The target is iron-regulated protein A (IrpA) of Synechococcus elongatus.

Target sequence: LITNQTIQGFVDQVVVPSYVSVAAGATQLEQALQTYQQAPTAANLEAARQAWRVARDRWEQTECFAFGPADSEGFDGAMDTWPIDRQGLKTAAAQPVEQREDSRKGFHAIEELLFAATEPTLSDRQHLVILATDLTKQAQGLVTRWQQASDQPAYRSVLLSAGSTDSAYPTLNAAGTEIVQGLVDSLSEVASEKIGGPLETQEPDRFESFVSRNTLSDLRNNWTGAWNVYRGQRSDGVAAGSLQQRLQQQHPVIAQQLDQQFATARQALWAIPEPIETNLASPRGKVAVLTAQTAIAAVSDTLERQVLPLVQ

Starting nanobody, numbered sequentially along the chain: EVQLVESGGGLVQPGGSLRLSCAASGFTFSSYAMGWFRQAPGQEREFVALISRSGGSTDYSDSAKGRFTISRDNAKNTVYLQMNSLKPEDTGVYFCAAKRGYKYYPTSASYDYWGQGTQVTVSS

The two are predicted to dock like this:
Amino acid sequence: LITNQTIQGFVDQVVVPSYVSVAAGATQLEQALQTYQQAPTAANLEAARQAWRVARDRWEQTECFAFGPADSEGFDGAMDTWPIDRQGLKTAAAQPVEQREDSRKGFHAIEELLFAATEPTLSDRQHLVILATDLTKQAQGLVTRWQQASDQPAYRSVLLSAGSTDSAYPTLNAAGTEIVQGLVDSLSEVASEKIGGPLETQEPDRFESFVSRNTLSDLRNNWTGAWNVYRGQRSDGVAAGSLQQRLQQQHPVIAQQLDQQFATARQALWAIPEPIETNLASPRGKVAVLTAQTAIAAVSDTLERQVLPLVQ
Amino acid sequence: EVQLVESGGGLVQPGGSLRLSCAASGFTFSSYAMGWFRQAPGQEREFVALISRSGGSTDYSDSAKGRFTISRDNAKNTVYLQMNSLKPEDTGVYFCAAKRGYKYYPTSASYDYWGQGTQVTVSS
């Protein structure tokens, strides 16, 4: 099922371009926050808030490949820990950011200071620049770990050498398992935790991006990231050698089921009324959220029960 | 069958130390974030510490920070909690918990699998 072309497309057409896009978004957020600090107008606040949403969109498309350096070297923790320590964040401004607990930095720490009040304070604006500089450093570091060798090989090279005696992936199927498991893990977390938690408790503040009202965008970007991995590219169409194309060729019934399940999940996610945080309580919103939860879980279940065995 | 089995609890004097272990089986341990929770009589389970799938990221409750260290050994399918400078307030049943993925909530509702717990008693 998995070929060298499958792995190369995954790395070069999806993962690396996605992390480069995140780093660019983080840089733009940092610049917007520097401008807002220097000139704290309503327009510059809105520009900074929009820059956060753009960077967040790009980051949320990377969740299903958060294996490797994102996890083992702490980038995901530093960038995306939630919940944050709100009290610790208030007092952390004097603490060097590189020495802080993950719950006092990253996207959600920035979110708290940038969105929780009508207007950030002077101290908040100074703190926001510090946080955004660190976010940019982390995002750039993650790109570097995938693209450049140092005391460890570039992670691109680790995946592209799958099946060699020197790779952490002793077979192509070992690399394929990691890719498919990433899809399963991301989509099951969306269904069971990101949607399931708030739905079960009926507590809108259990939505990850409640403070900014950005959770629905996060979920839609999680779907988009998984869709891009499945079809092997970020643009429209189906990449040659992609998981989708290989399944169409070798297991057409599974591929047809997955294609339909992805489409059904997309339709359900985009049918949820915005913002999800305020619409959870309504009967229409609750039905829409339940429908999306079920549809996303179906994609993850098919990947886990029918596709994973094919790469193991 | 998924199993999480805690050990290492016991009676200790204030200021003492304990090391808890949690042995996992029945699932792919390296795909799960792990947490420690504790429960005093009449109280809800309270978050203590968490560790990411590979161990690259950790987080702690305010009461644990600086005194407790979470770690994991994926080759042994085991997560640990080193507890130093123990106080009577640390008394309770300590539970190991597992969650697939990277997002962690400091609430018990977020975790998929739970151990049966091990008693820690801090008393002079």

All structures and changes in binding described here are computed predictions, not laboratory measurements.

Q: The starting binder has no reliably modelled pose, so its contacts are unknown. What follows from p.Ser31Tyr in CDR1 together with p.Lys103His in CDR3?

A: The pair is predicted to be beneficial and becomes the running best. Tyr31 rests against target Gln181, while His103 touches target Glu63 and hydrogen-bonds to Asp80 and Glu189. Either mutation could be responsible.

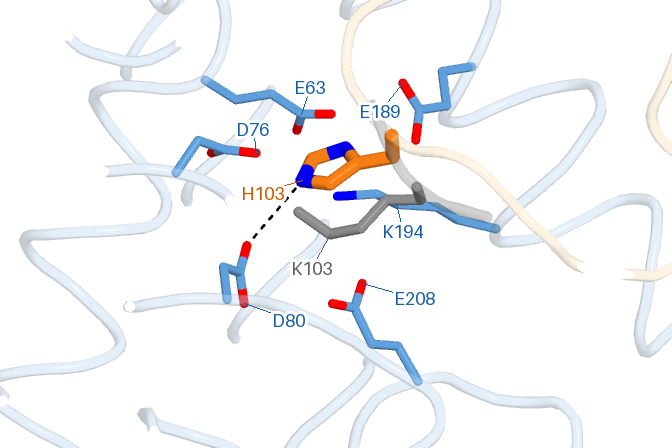
The p.Lys103His site near target Glu63, Asp80 and Glu189, with the old side chain gray, the new one orange and target residues blue. Here and below, any dashes link polar atoms that lie close in one sampled model; a bond that most other predictions lack is treated as absent in the text.

Q: Binder His103 bonds to target Asp80 and Glu189, Tyr105 lies against target Trp82 and Glu193 and bonds to Glu189, and Ser108 has no lasting contact. What do p.His103Lys, p.Tyr105Trp and p.Ser108Pro in CDR3 do?

A: They are predicted to be neutral and are not kept. Lys103 forms salt bridges with target Asp80 and Glu208 but approaches the positive Arg56. Trp105 keeps the packing without the hydrogen bond, and Pro108 stays free of the target. Gains and losses may cancel.

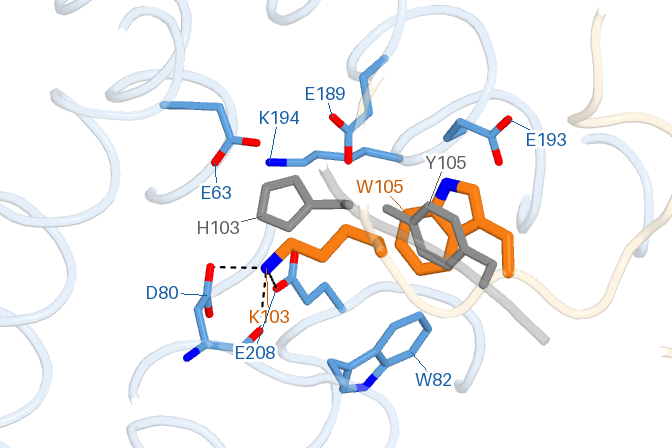
Mutations p.His103Lys and p.Tyr105Trp with target Asp80, Trp82, Glu189 and Glu193.

Q: What if p.His103Lys alone replaces the histidine that contacts target Glu63, Asp80 and Glu189?

A: This is predicted to be neutral, so the running best stands. Lysine again pairs with target Asp80 and Glu208, near Arg56. This acidic pocket seems to accept either residue, which points to binder Tyr31 as the source of the first gain.

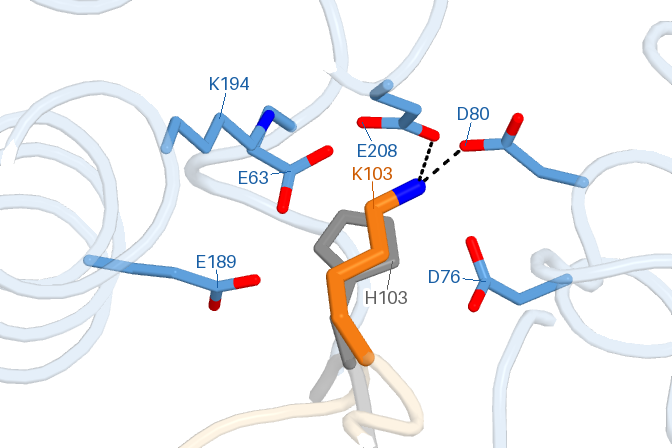
Mutation p.His103Lys among target Glu63, Asp80, Glu189 and Glu208.

Q: In CDR3, Gly101 grazes target Asp185 and His103 occupies the acidic pocket. How do p.Gly101Ser and p.His103Ser fare?

A: They are expected to reduce affinity and are dropped. No dependable pose remains. Serine may be too short to reach the pocket's carboxylates, or the loop may need glycine's flexibility.

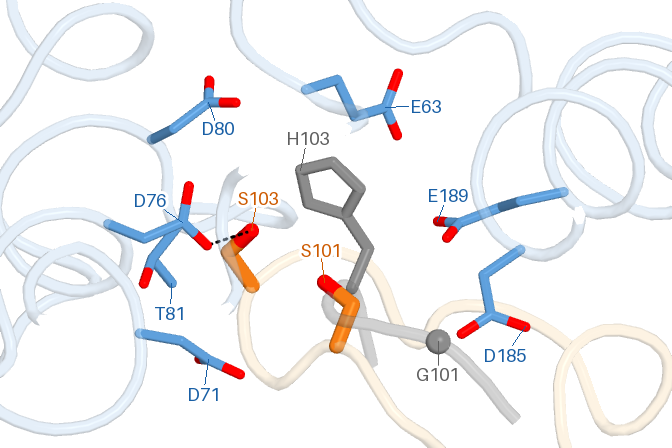
Mutations p.Gly101Ser and p.His103Ser with target Asp80, Asp185 and Glu189.

Q: In CDR2, Ser54 hydrogen-bonds to target Asp71 and Ser72, and Ser57 skims target Asp71, Gly74, Gly77 and Asp102. Binder His103 sits in its pocket and Ser108 is free. What comes of p.Ser54Tyr, p.Ser57His, p.His103Lys and p.Ser108Pro?

A: The result is expected to be a stronger binder, and all four carry forward. Tyr54 lies against target Asp71 and Ser72, His57 hydrogen-bonds to target Thr81 and Asp102, and Lys103 regains its salt bridges. The backbones of binder Arg53 and Gly56 also bond to target Asp71. A better seated CDR2 may explain the gain, though no single mutation can claim it.

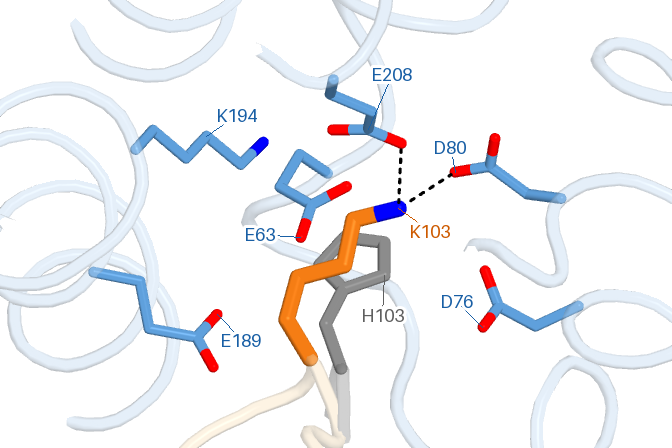
Mutation p.His103Lys beside target Asp80, Glu189, Lys194 and Glu208.

Q: Binder His57 bonds to target Thr81 and Asp102, while Thr107 in CDR3 just reaches target Arg206. What is the effect of p.His57Lys with p.Thr107Glu?

A: The pair is predicted to be strongly deleterious and is discarded. The binder can no longer be placed with confidence, so contacts cannot show which new charge is at fault.

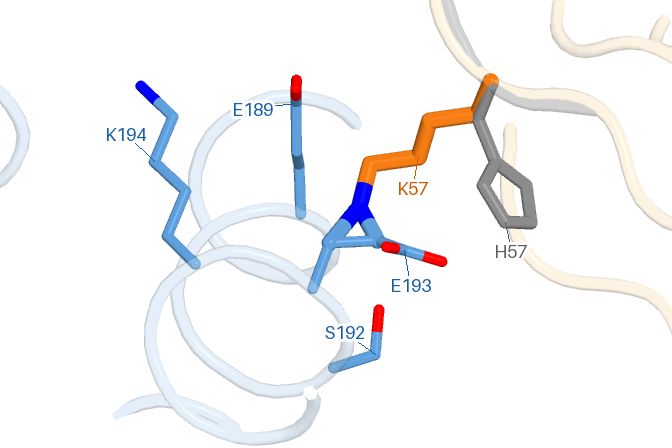
Mutation p.His57Lys, with the old binder laid onto the new pose, near target Glu189, Ser192, Glu193 and Lys194.

Q: Thr28 in CDR1 has no stable partner, and His57 contacts target Gly77, Thr81 and Asp102. What about p.Thr28Ile with p.His57Ser?

A: Affinity is expected to stay about the same, and the running best is unchanged. Ile28 finds no partner, and Ser57 only brushes the target. The histidine's hydrogen bonds appear dispensable, although a new bond from binder Tyr105 to target Glu189 may compensate.

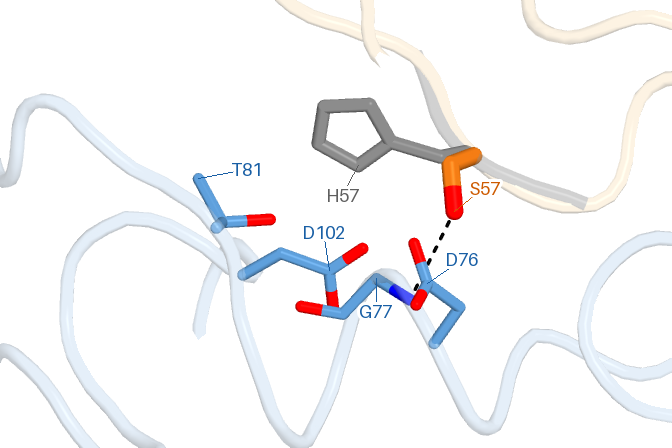
Mutation p.His57Ser with target Asp76, Gly77, Thr81 and Asp102.

Q: Binder Tyr31 leans on target Gln181, while Ser52 and the Gly56 backbone in CDR2 hydrogen-bond to target Asp71. How does the design respond to p.Tyr31Leu, p.Ser52Asn and p.Gly56Thr?

A: It is expected to be a far weaker binder, has no trustworthy pose and is set aside. Larger residues may distort the turn around target Asp71, and losing the aromatic ring at binder position 31 may add to the cost.

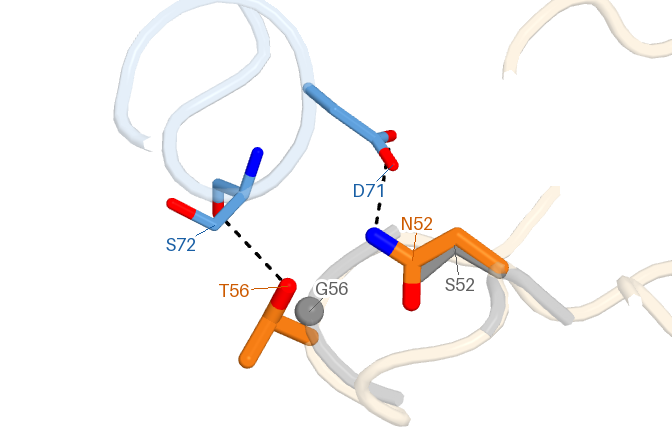
Mutations p.Ser52Asn and p.Gly56Thr near target Asp71 and Ser72, with the old binder laid onto the new pose.

Q: Ser30 in CDR1 is free, Tyr54 meets target Asp71 and Ser72, His57 bonds to target Thr81 and Asp102, and Thr107 grazes target Arg206. What do p.Ser30Asp, p.Tyr54Arg, p.His57Ser and p.Thr107Tyr do together?

A: They are expected to enhance affinity greatly, giving a new running best. Arg54 adds a salt bridge to target Glu178, Ser57 bonds to the backbone of target Gly77, and Tyr107 lies against target Arg206. Asp30 makes no lasting contact. Both charge pairing and aromatic packing are plausible causes.

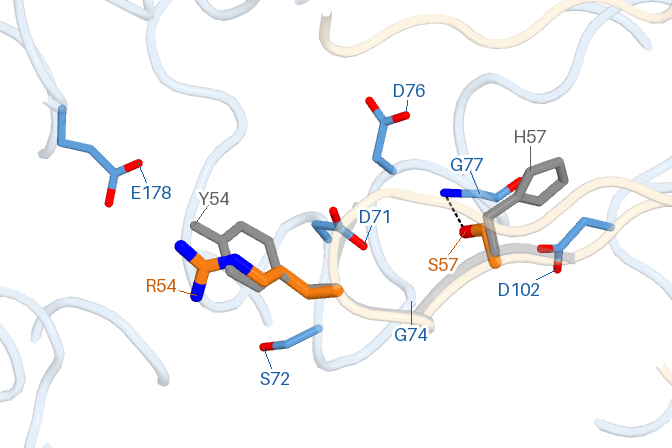
Mutations p.Tyr54Arg and p.His57Ser with target Asp71, Gly77, Asp102 and Glu178.

Q: Binder Asp30 has no partner, while Arg54 touches target Asp71 and Ser72 and pairs with Glu178. What happens with p.Asp30Ser and p.Arg54Ser?

A: The step is predicted to be neutral and is not adopted. Ser54 trades the salt bridge for hydrogen bonds to target Asp71 and Ser72. Serine, tyrosine and arginine all make the same backbone bond here, which may explain the tolerance. By elimination, binder Tyr107 probably drives the previous gain.

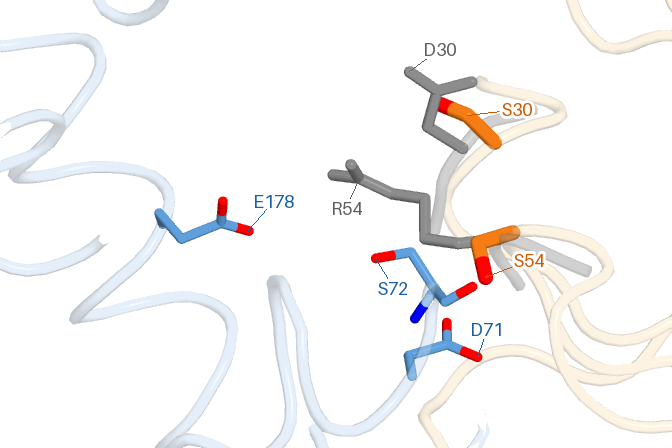
Mutations p.Asp30Ser and p.Arg54Ser with target Asp71, Ser72 and Glu178.

Q: Tyr104 in CDR3 makes only glancing contact with target Asp76, Gly77 and Thr81. What does p.Tyr104Trp do?

A: It is predicted to be beneficial and joins the running best. Trp104 settles onto target Gly77, where the lack of a side chain probably leaves room for a broad ring. Nearby, binder Lys103 switches a salt bridge from target Glu208 to Asp76, and binder Tyr107 reaches target Trp82.

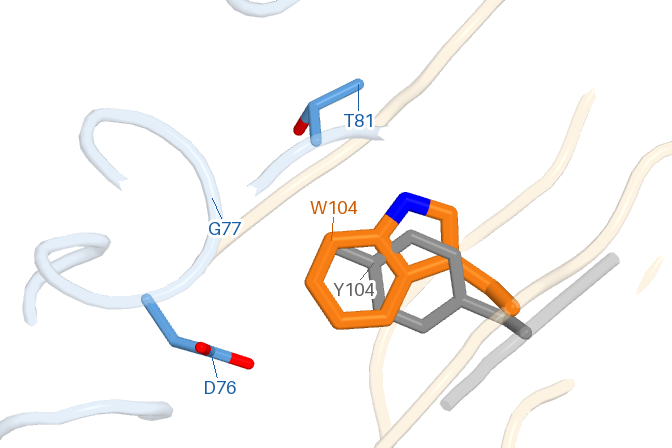
Mutation p.Tyr104Trp beside target Asp76, Gly77 and Thr81.

Q: Binder Ser57 bonds to the backbone of target Gly77, and Trp104 covers the same glycine. How do p.Ser57Gln and p.Trp104Tyr fare?

A: They are expected to reduce affinity sharply and are rejected. Gln57 touches target Gly77 and bonds to Thr81, while Tyr104 hardly meets the target. Binder Lys99 also loses its salt bridge to target Glu189. Undoing the tryptophan likely explains part of the loss, and glutamine may intrude where the two loops meet.

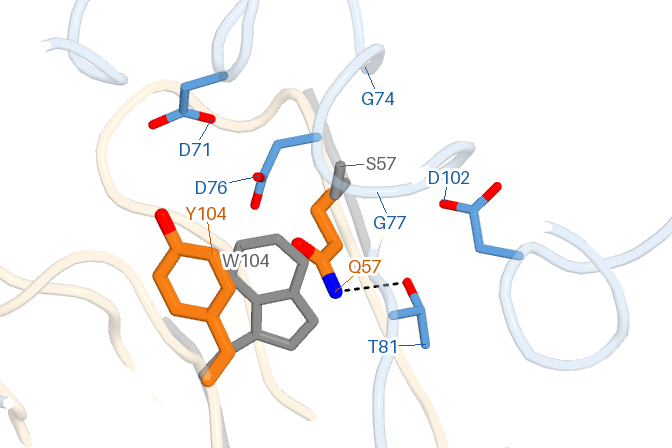
Mutations p.Ser57Gln and p.Trp104Tyr around target Asp71, Gly77 and Thr81.

Q: Binder Tyr107 lies against target Trp82 and Arg206. What results from p.Tyr107Trp?

A: This variant is expected to be a stronger binder and becomes the running best. Trp107 keeps both contacts and adds target Pro83, so the larger ring probably covers more of this patch.

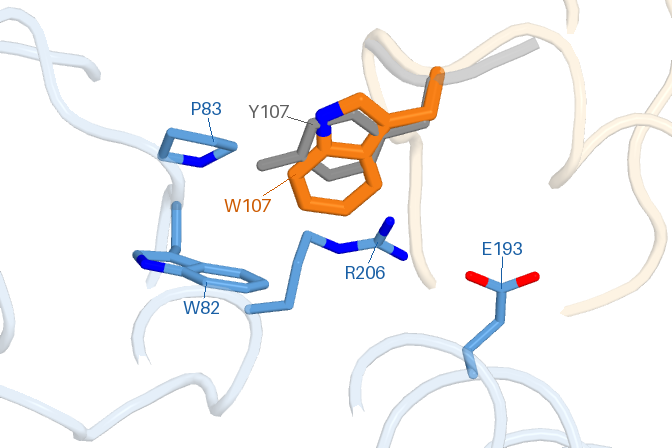
Mutation p.Tyr107Trp with target Trp82, Pro83 and Arg206.

Q: Binder Tyr31 touches target Gln181, Trp104 covers target Asp76 and Gly77, and Trp107 spans target Trp82, Pro83 and Arg206. What about p.Tyr31Trp, p.Trp104Tyr and p.Trp107Tyr?

A: The set is predicted to be deleterious and is not kept. Trp31 adds contact with target Glu178, but Tyr104 only skims the surface and Tyr107 holds just target Arg206. The smaller CDR3 rings likely account for the loss, in line with the single mutations there.

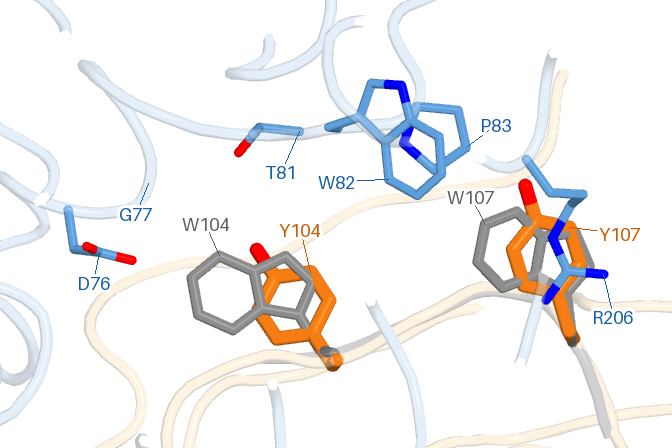
Mutations p.Trp104Tyr and p.Trp107Tyr with target Gly77, Trp82, Pro83 and Arg206.

Q: Pro106 in CDR3 rests on target Pro83. What is the effect of p.Pro106Tyr?

A: It is expected to reduce affinity greatly, so proline stays. Tyr106 still touches target Pro83, but binder framework residue Lys65 loses its salt bridge to target Asp85. Local contacts explain little, and proline's rigidity may be what positions the neighbouring aromatic residues.

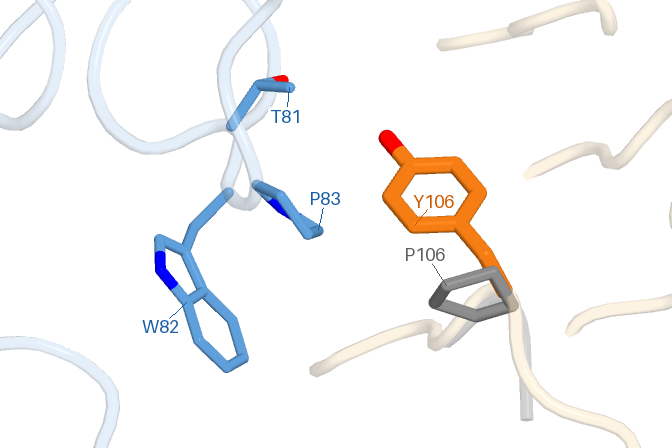
Mutation p.Pro106Tyr near target Thr81, Trp82 and Pro83.

The best design overall is: EVQLVESGGGLVQPGGSLRLSCAASGFTFDYYAMGWFRQAPGQEREFVALISRRGGSTDYSDSAKGRFTISRDNAKNTVYLQMNSLKPEDTGVYFCAAKRGYKWYPWPASYDYWGQGTQVTVSS

It carries p.Ser30Asp, p.Ser31Tyr, p.Ser54Arg, p.Tyr104Trp, p.Thr107Trp and p.Ser108Pro. Its interface is confidently modelled, and it is expected to be a far stronger binder than the start.

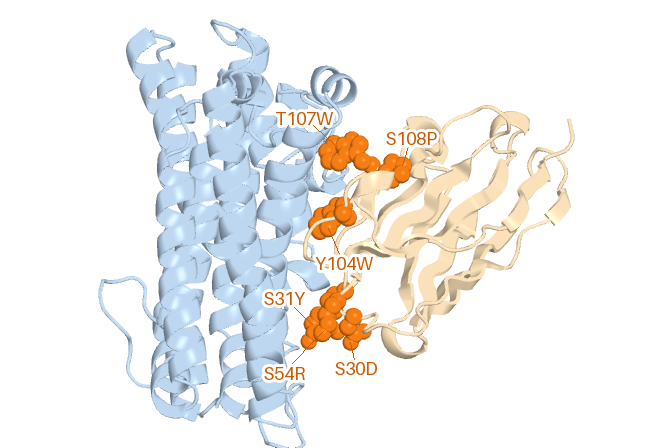
The final complex, with the target pale blue, the binder pale orange and side chains that differ from the start as orange spheres.

Against this target, the predictions favor an aromatic CDR3 supported by positive charges. Tryptophan is preferred to tyrosine at binder position 104, over target Asp76 and Gly77, and at 107, over target Trp82, Pro83 and Arg206. Binder Tyr31, Tyr102 and Tyr105 add further packing. Binder Arg53, Lys65, Lys99, Arg100 and Lys103 pair with the acidic surface, though histidine also serves at 103. In CDR2, the small Ser52 and Gly56 help hold target Asp71, position 54 accepts varied side chains, and 57 accepts serine or histidine.

The predictions most clearly disfavor replacing binder Pro106 with tyrosine. On evidence from combined mutations only, they also argue against larger residues at 52 and 56, leucine at 31, lysine or glutamine at 57, serines at 101 and 103, and glutamate at 107.